Residue swaps in an antibody Fv designed against CutA1

The target is the CutA1 divalent ion tolerance protein from the Microgenomates group.

Target sequence: MVYYLSMDEVSMKPVFINIPCPTKEEAIKLCTGLLEQELCVTTKIYEHVRLMWLEEKKITGDDVVIMTLKTTDINIPKIHRYMAEHHSWGNPCVEVGGIPVSRSSPSSLICVDLV

Starting Fv, numbered sequentially along each chain: VH: EVQLQQSGAELVKPGASVKLSCTASGFSIDLNLIHWVKQRPEQGLEWIGRINPLNGRIKYDPKFQGKATITADTSSNTAYLQLSSLTSEDTAVYYCARLPPDPYWGQGTTLTVSS VL: DIVLTQSQKFMSTSVGDRVSVTCKASQNIDILLAWYQQKPGQSPKALIYSADIRESGVPDRFTGSGSGTDFTLTISNVQSEDLAEYFCQQFSEYPWTFGGGTKLEIK

The two are predicted to dock like this:
């Protein structure tokens, strides 16, 4: 019991992870694989995302597809390995952010009411 | 190069058990579901089940519950299919495979159950 | 269990023709269907993922279409090496199931 109470105090933090993809087709393949591997609980795919930045005093941009994963921080290293193995770029940008959790399901990690 | 190398043909007697192996190269099985599929000419392809080697979770078709035992050893990058209480109905070609989203099939193992 | 029905068990065609292999699901599976090719004496090879996404290295003459319950694999400009059995597979719900197969013969 005492040992379990120590482990019960270790929490996993809910995170979202954004990963750019060159095409919707690849994003669908990657998201499907991540869900089947149980590395995330939900995914979203945003098409027609205009990525913009300043480069050498010029505003430039590129059109990308963004896949968004809802998962926990314990899965971040495994998701990095998954992307290295399956993503066509080999080493895509993996952006991690925390999620304020609201109650819409008993497994609040997979469902957020706002933002 | 992705490969799934399966163990050699087996000739076994009714009532025995057999353990078929499937070794991956070019990818890590702990980031890929490994499926087992039975093929007979008149019954076509039958999904037996799959294992998630990362978390050890297994799903079986109910028809194979009690007949088949799927295991994996991530240190040897190998998945296994054990078939028990063999009958002539178990005579088939058995494949290990990655299935969607990034499919690849092993070469198959022929099992013959003969008295 | 979801039943996948390929109504044509055998099809015969000629080099250069266009042929369509059909697969009907017993319930809505959205786009969660794959197509495989199995040449004689070989293991299955993936052709199409998610109803219409061609796998890497698959020739453009292979096209998948459909959603819901009705799916089609179309082979345009059939080649002699397309002699094979073609089957669909659903990955909508466990247990995963396969169609009965369609054997394509080339005259």
């Amino acid at each position: 019991m005492v040992y379990y109470l120590s482990m019960d105090e270790v929490s996993m933090k809910p995170v979202f992870i954004n990963i750019p993809c060159p095409t919707k087709e690849e994003a669908i393949k990657l998201c499907t694989g991540l869900l089947e591997q149980e590395l995330c609980v939900t995914t979203k795919i945003y098409e027609h995302v205009r990525l913009m930045w300043l480069e050498e005093k010029k505003i430039t941009g590129d059109d990308v597809v963004i896949m968004t994963l809802k998962t926990t921080d314990i899965n971040i290293p495994k998701i990095h390995r998954y992307m290295a193995e399956h993503h066509s770029w080999g080493n895509p940008c993996v952006e991690v952010g925390g999620i304020p959790v609201s109650r819409s399901s008993p497994s609040s990690l997979i469902c957020v009411d706002l933002v | 190069e992705v490969q799934l190398q399966q163990s050699g043909a087996e000739l076994v007697k009714p009532g025995a058990s057999v353990k078929l192996s499937c070794t991956a190269s070019g990818f890590s099985i702990d980031l890929n579901l490994i499926h087992w599929v039975k093929q007979r000419p008149e019954q076509g392809l039958e999904w037996i089940g799959r294992i998630n080697p990362l978390n050890g979770r297994i799903k079986y078709d109910p028809k194979f519950q009690g007949k088949a035992t799927i295991t994996a050893d991530t240190s040897s990058n190998t998945a296994y299919l054990q078939l028990s209480s063999l009958t002539s109905e178990d005579t088939a070609v058995y494949y290990c495979a990655r299935l969607p989203p990034d499919p690849y099939w092993g070469q198959g193992t022929t099992l013959t159950v003969s008295s | 269990d979801i039943v996948l029905t390929q109504s044509q068990k055998f099809m015969s065609t000629s080099v250069g023709d266009r042929v369509s292999v059909t697969c009907k699901a017993s319930q809505n599976i959205d786009i969660l269907l794959a197509w495989y090719q199995q040449k004689p004496g070989q293991s299955p090879k993936a052709l199409i993922y998610s109803a219409d996404i061609r796998e890497s290295g698959v020739p453009d003459r292979f096209t998948g279409s459909g959603s819901g319950t009705d799916f089609t694999l179309t082979i345009s400009n059939v080649q002699s090496e397309d002699l094979a059995e073609y089957f669909c597979q659903q990955f909508s719900e466990y247990p995963w199931t396969f169609g009965g197969g369609t054997k394509l013969e080339i005259k």

All structures and binding effects here are model predictions, and experiments might show otherwise.

In the first round, heavy-chain L31I in CDR-H1 merits a look because it improves predicted binding. Leucine rests against target R81 and hydrogen bonds through its backbone to target Q37, whereas isoleucine shows only the R81 contact. The contacts do not explain the gain, but this design becomes the current lead.

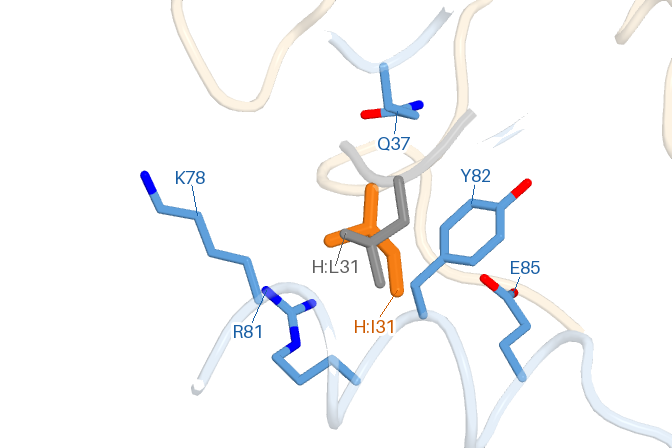
Heavy-chain L31I is shown with the old side chain gray, the new one orange, and target Q37, K78, R81, Y82 and E85 blue. These views use one predicted model apiece and draw its polar contacts as dashes; a bond that most other predictions lack is treated as absent in the text.

Round two concerns heavy-chain P100F in CDR-H3: modelled binding improves. Proline has no stable contact, while phenylalanine lies against target T32, G33 and E36. Glycine lacks a side chain, so G33 probably leaves room for a flat ring on this helix. Heavy-chain R50 also gains a salt bridge to target E36, and the swap is kept.

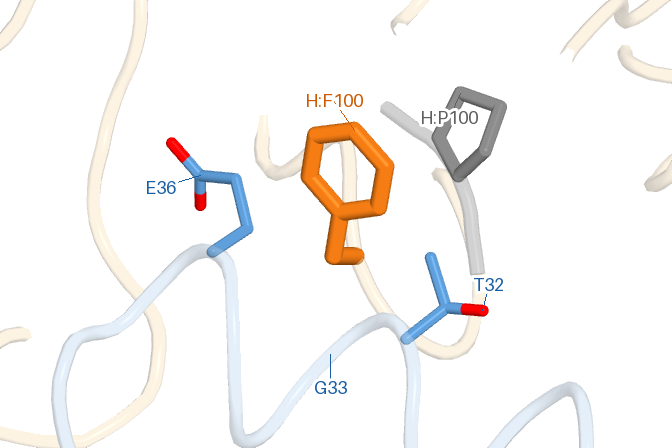
Heavy-chain P100F is shown with target T32, G33 and E36.

For the binder carrying heavy-chain D102Y in CDR-H3, predicted association is on par with the current lead. A salt bridge to target K29 gives way to packing against K29 and target H86. The ring plausibly just repays the lost charge pairing, and aspartate stays.

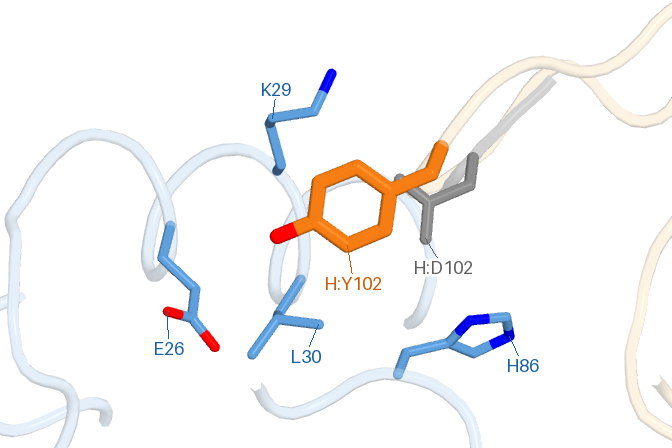
Heavy-chain D102Y appears beside target E26, K29, L30 and H86.

It would seem that heavy-chain S28T and L33A, both in CDR-H1, leave computed affinity about where it was. Threonine keeps serine's hydrogen bond to target R81 and adds bonds to target E85. Alanine touches target E36 but gives up leucine's packing and backbone bond with target Q37. Gains and losses may cancel, and neither swap is kept.

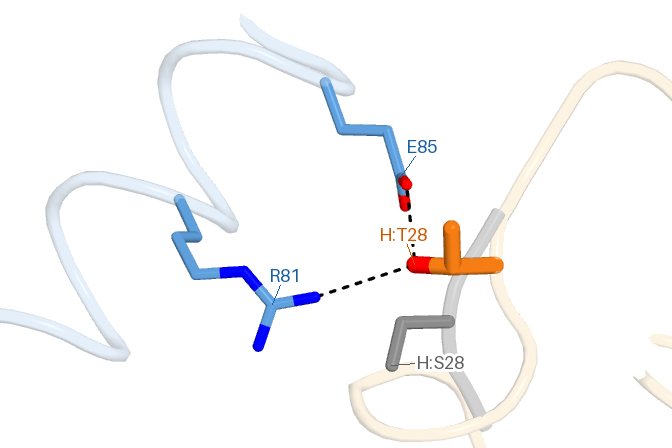
Heavy-chain S28T is shown with target R81 and E85.

As a result of heavy-chain I31L and N55T in round five, much predicted affinity is lost. In the current lead, isoleucine now nestles among target L39, K78, R81 and Y82, with a backbone bond to Q37, but leucine retains only R81. In CDR-H2, threonine loses asparagine's hydrogen bond to target E38. This round cannot separate the effects, and both swaps are dropped.

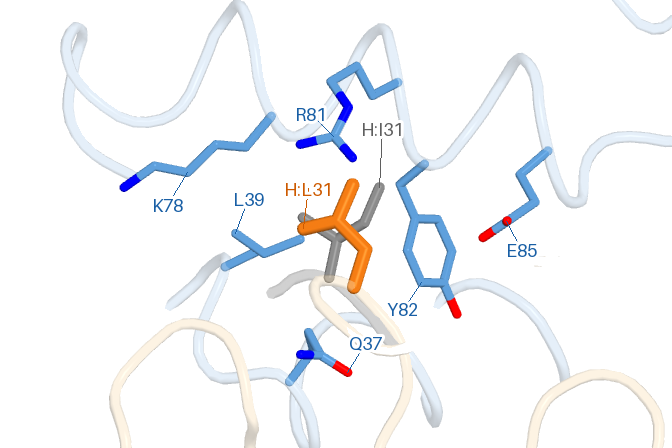
Heavy-chain I31L appears among target Q37, L39, K78, R81, Y82 and E85.

Heavy-chain L33Y with light-chain Y49F deserves a look, because the pair improves modelled binding. The new tyrosine preserves leucine's contacts with target Q37, lies against target E36, and adds hydrogen bonds to target E38 and the Q37 backbone. A ring with a hydroxyl plausibly suits this polar helix end. In the light-chain framework, phenylalanine keeps the contact with target K29 and adds T32. Either swap could be responsible, and both enter the current lead.

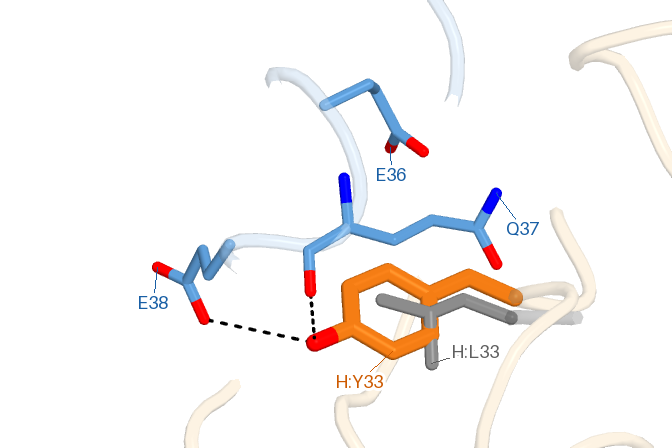
Heavy-chain L33Y is shown with target E36, Q37 and E38.

Round seven concerns heavy-chain S28H and N32H in CDR-H1: predicted binding worsens sharply. Serine's hydrogen bonds to target E85 disappear, and its replacement only grazes the target. Heavy-chain H32 still bonds to target Q37 and H86 but loses asparagine's bond to E85. The bulkier rings may fit poorly around this glutamate, and neither is kept.

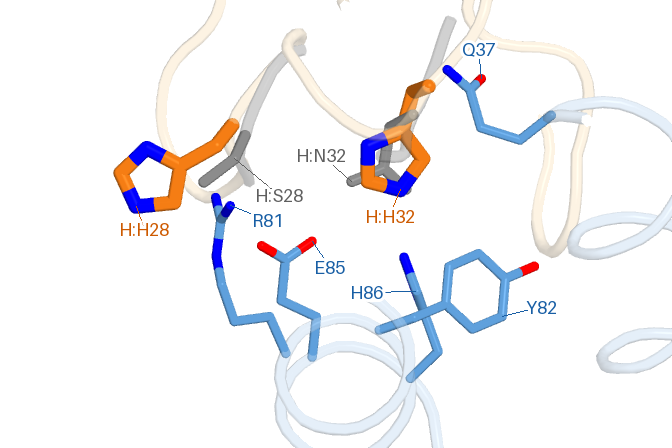
Heavy-chain N32H and S28H appear beside target Q37, R81, Y82, E85 and H86.

With heavy-chain S28N and light-chain W96S, computed association roughly matches the current lead. Asparagine keeps a side-chain bond to target E85, though the backbone bond goes. In CDR-L3, tryptophan only brushes target E36 and serine makes no lasting contact, so there is perhaps little to lose. The lead is unchanged.

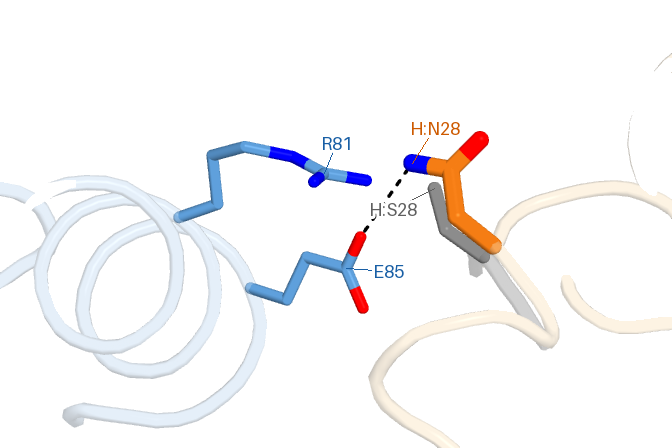
Heavy-chain S28N is shown with target R81 and E85.

Heavy-chain N32P and Y33F appear to leave predicted affinity far lower. Proline, lacking both a backbone NH and a side-chain amide, forfeits asparagine's hydrogen bonds to target Q37, E85 and H86. Phenylalanine covers target E36, Q37 and E38 without tyrosine's hydrogen bonds. Lost polar pairing at either position could explain the drop, and both swaps are discarded.

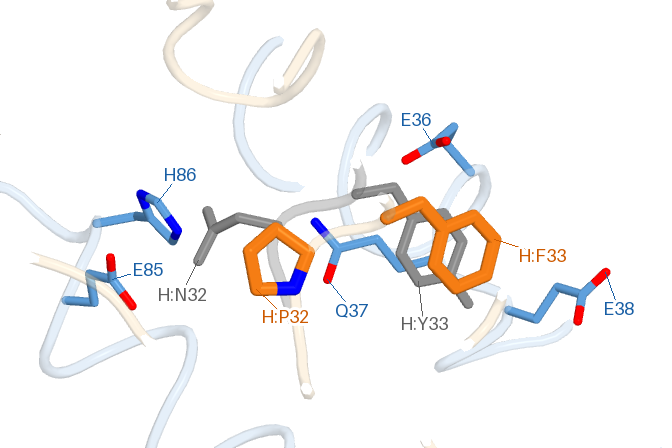
Heavy-chain Y33F and N32P appear with target E36, Q37, E38, E85 and H86.

As a result of heavy-chain S28T alone in round ten, modelled affinity is essentially neither gained nor lost. Threonine bonds to target R81 as well as E85 but lacks serine's backbone bond to E85, apparently an even trade. Serine stays.

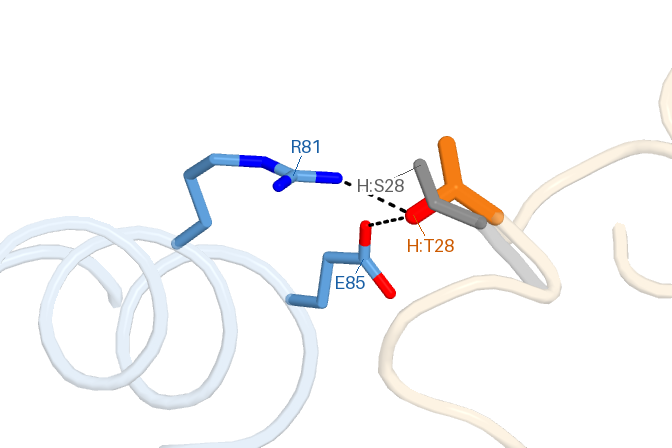
Heavy-chain S28T is drawn beside target R81 and E85.

The pairing of heavy-chain N32I and H35S in CDR-H1 is worth a look, because it greatly impairs predicted binding. Isoleucine presses against target Q37, Y82 and H86, but asparagine's hydrogen bonds are gone. The short serine loses histidine's bond to target E36. Added packing seems a poor substitute for these polar contacts, and neither swap is kept.

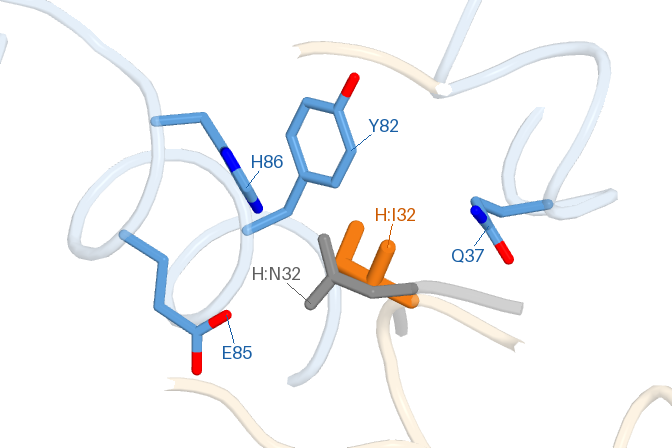
Heavy-chain N32I is shown with target Q37, Y82, E85 and H86.

Round twelve concerns heavy-chain N55T alone: computed binding holds, and the current lead stands. Neither residue contacts the target consistently here. This points to heavy-chain I31L as the costly swap in round five, although the asparagine was then still bonded to target E38.

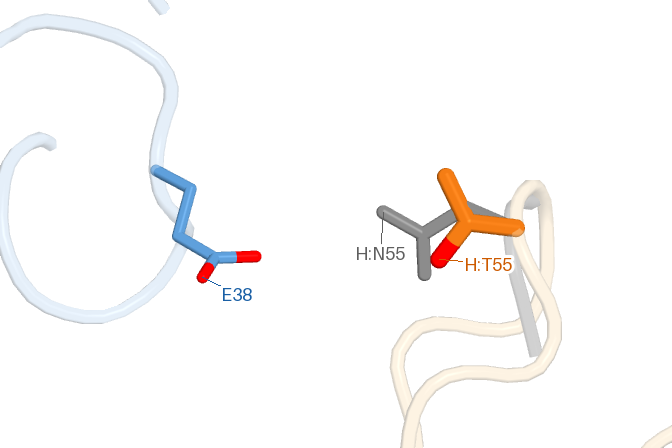
Heavy-chain N55T is drawn with target E38.

For the binder carrying light-chain Y94N in CDR-L3, predicted association is level with the current lead. Tyrosine merely skims target E36 and asparagine has no stable contact, suggesting a peripheral position in this design. Tyrosine remains.

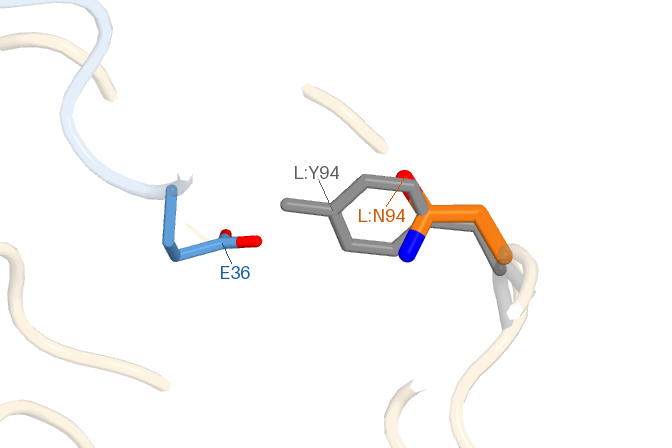
Light-chain Y94N is shown with target E36.

It would seem that heavy-chain I31L and light-chain I53V leave modelled affinity much lower. Leucine gains a backbone bond to target Q37 but loses touch with target Y82 and E85. In CDR-L2, the shorter valine keeps target E25 but no longer reaches I28. Both may contribute, though the echo of round five suggests that isoleucine's branching fits the heavy-chain site better. Both isoleucines stay.

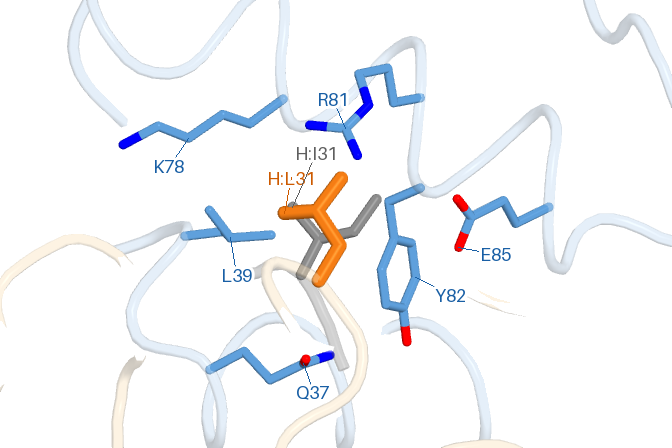
Heavy-chain I31L is drawn among target Q37, L39, K78, R81, Y82 and E85.

As a result of heavy-chain S28T and light-chain W96Y, predicted affinity is gained. Threonine keeps the bonds to target E85 and also reaches R81. Where tryptophan only brushes target E36, tyrosine lies against it and forms a hydrogen bond, a natural pairing of hydroxyl and carboxylate. Since S28T alone changes little on the same lead, the gain probably depends on W96Y, alone or together with threonine. Both are kept.

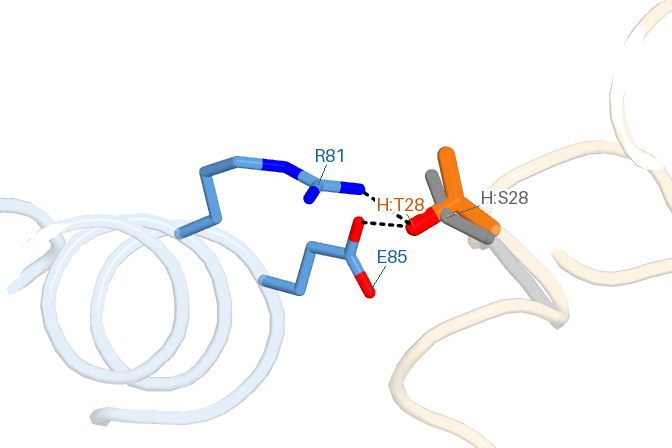
Heavy-chain S28T appears with target R81 and E85.

Heavy-chain N52F in CDR-H2 merits a look because it severely impairs computed binding. Asparagine hydrogen bonds to target E38, whereas phenylalanine only grazes target Q37 and L39. Heavy-chain I31 also loses target L39 and K78, suggesting that the ring disturbs the neighboring loop's fit. The swap is dropped.

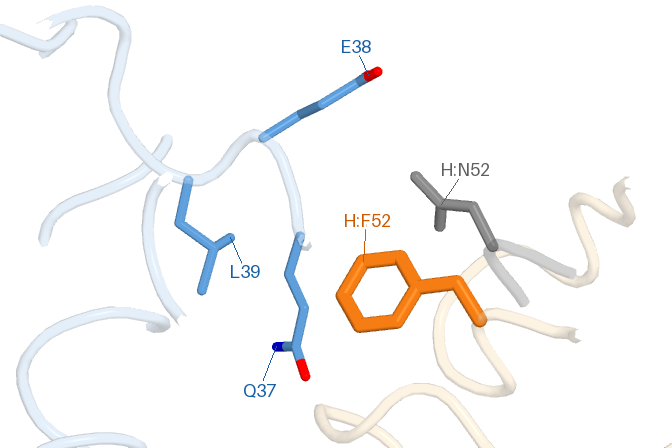
Heavy-chain N52F is shown with target Q37, E38 and L39.

The best design overall carries heavy-chain S28T, L31I, L33Y and P100F with light-chain Y49F and W96Y. It is predicted to bind far better than the starting Fv, and its interface is modelled with confidence.

Final design: VH: EVQLQQSGAELVKPGASVKLSCTASGFTIDINYIHWVKQRPEQGLEWIGRINPLNGRIKYDPKFQGKATITADTSSNTAYLQLSSLTSEDTAVYYCARLFPDPYWGQGTTLTVSS VL: DIVLTQSQKFMSTSVGDRVSVTCKASQNIDILLAWYQQKPGQSPKALIFSADIRESGVPDRFTGSGSGTDFTLTISNVQSEDLAEYFCQQFSEYPYTFGGGTKLEIK

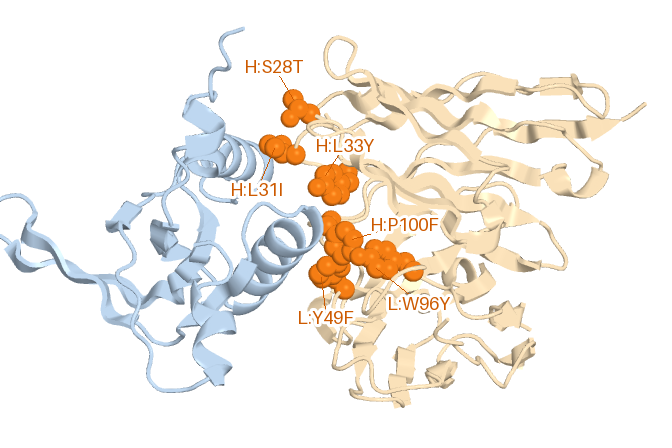
The final complex is shown with the target pale blue, the binder pale orange, and side chains that differ from the start as orange spheres.

Against this target, the predictions favor a closely fitted CDR-H1. Heavy-chain position 31 suits isoleucine, set among target L39, K78, R81, Y82 and E85. Heavy-chain 32 suits asparagine, bonded to target E85 and H86, and heavy-chain 28 accepts small polar residues. Aromatic rings are favored along target T32 to Q37: phenylalanine at heavy-chain 100 and, on evidence from paired swaps, tyrosine at heavy-chain 33 and light-chain 96 and phenylalanine at light-chain 49. Heavy-chain 52 suits a compact hydrogen-bonding partner for target E38.

Salt bridges, mostly untested, join heavy-chain D30 to target R81, heavy-chain R50 to target E38, and heavy-chain D102 and light-chain E55 to target K29. Heavy-chain 55 and 102 and light-chain 94 tolerate the single swaps tried. The predictions argue against a bulky nonpolar ring at heavy-chain 52 and, from paired swaps, against replacing heavy-chain N32. They also disfavor leucine at heavy-chain 31.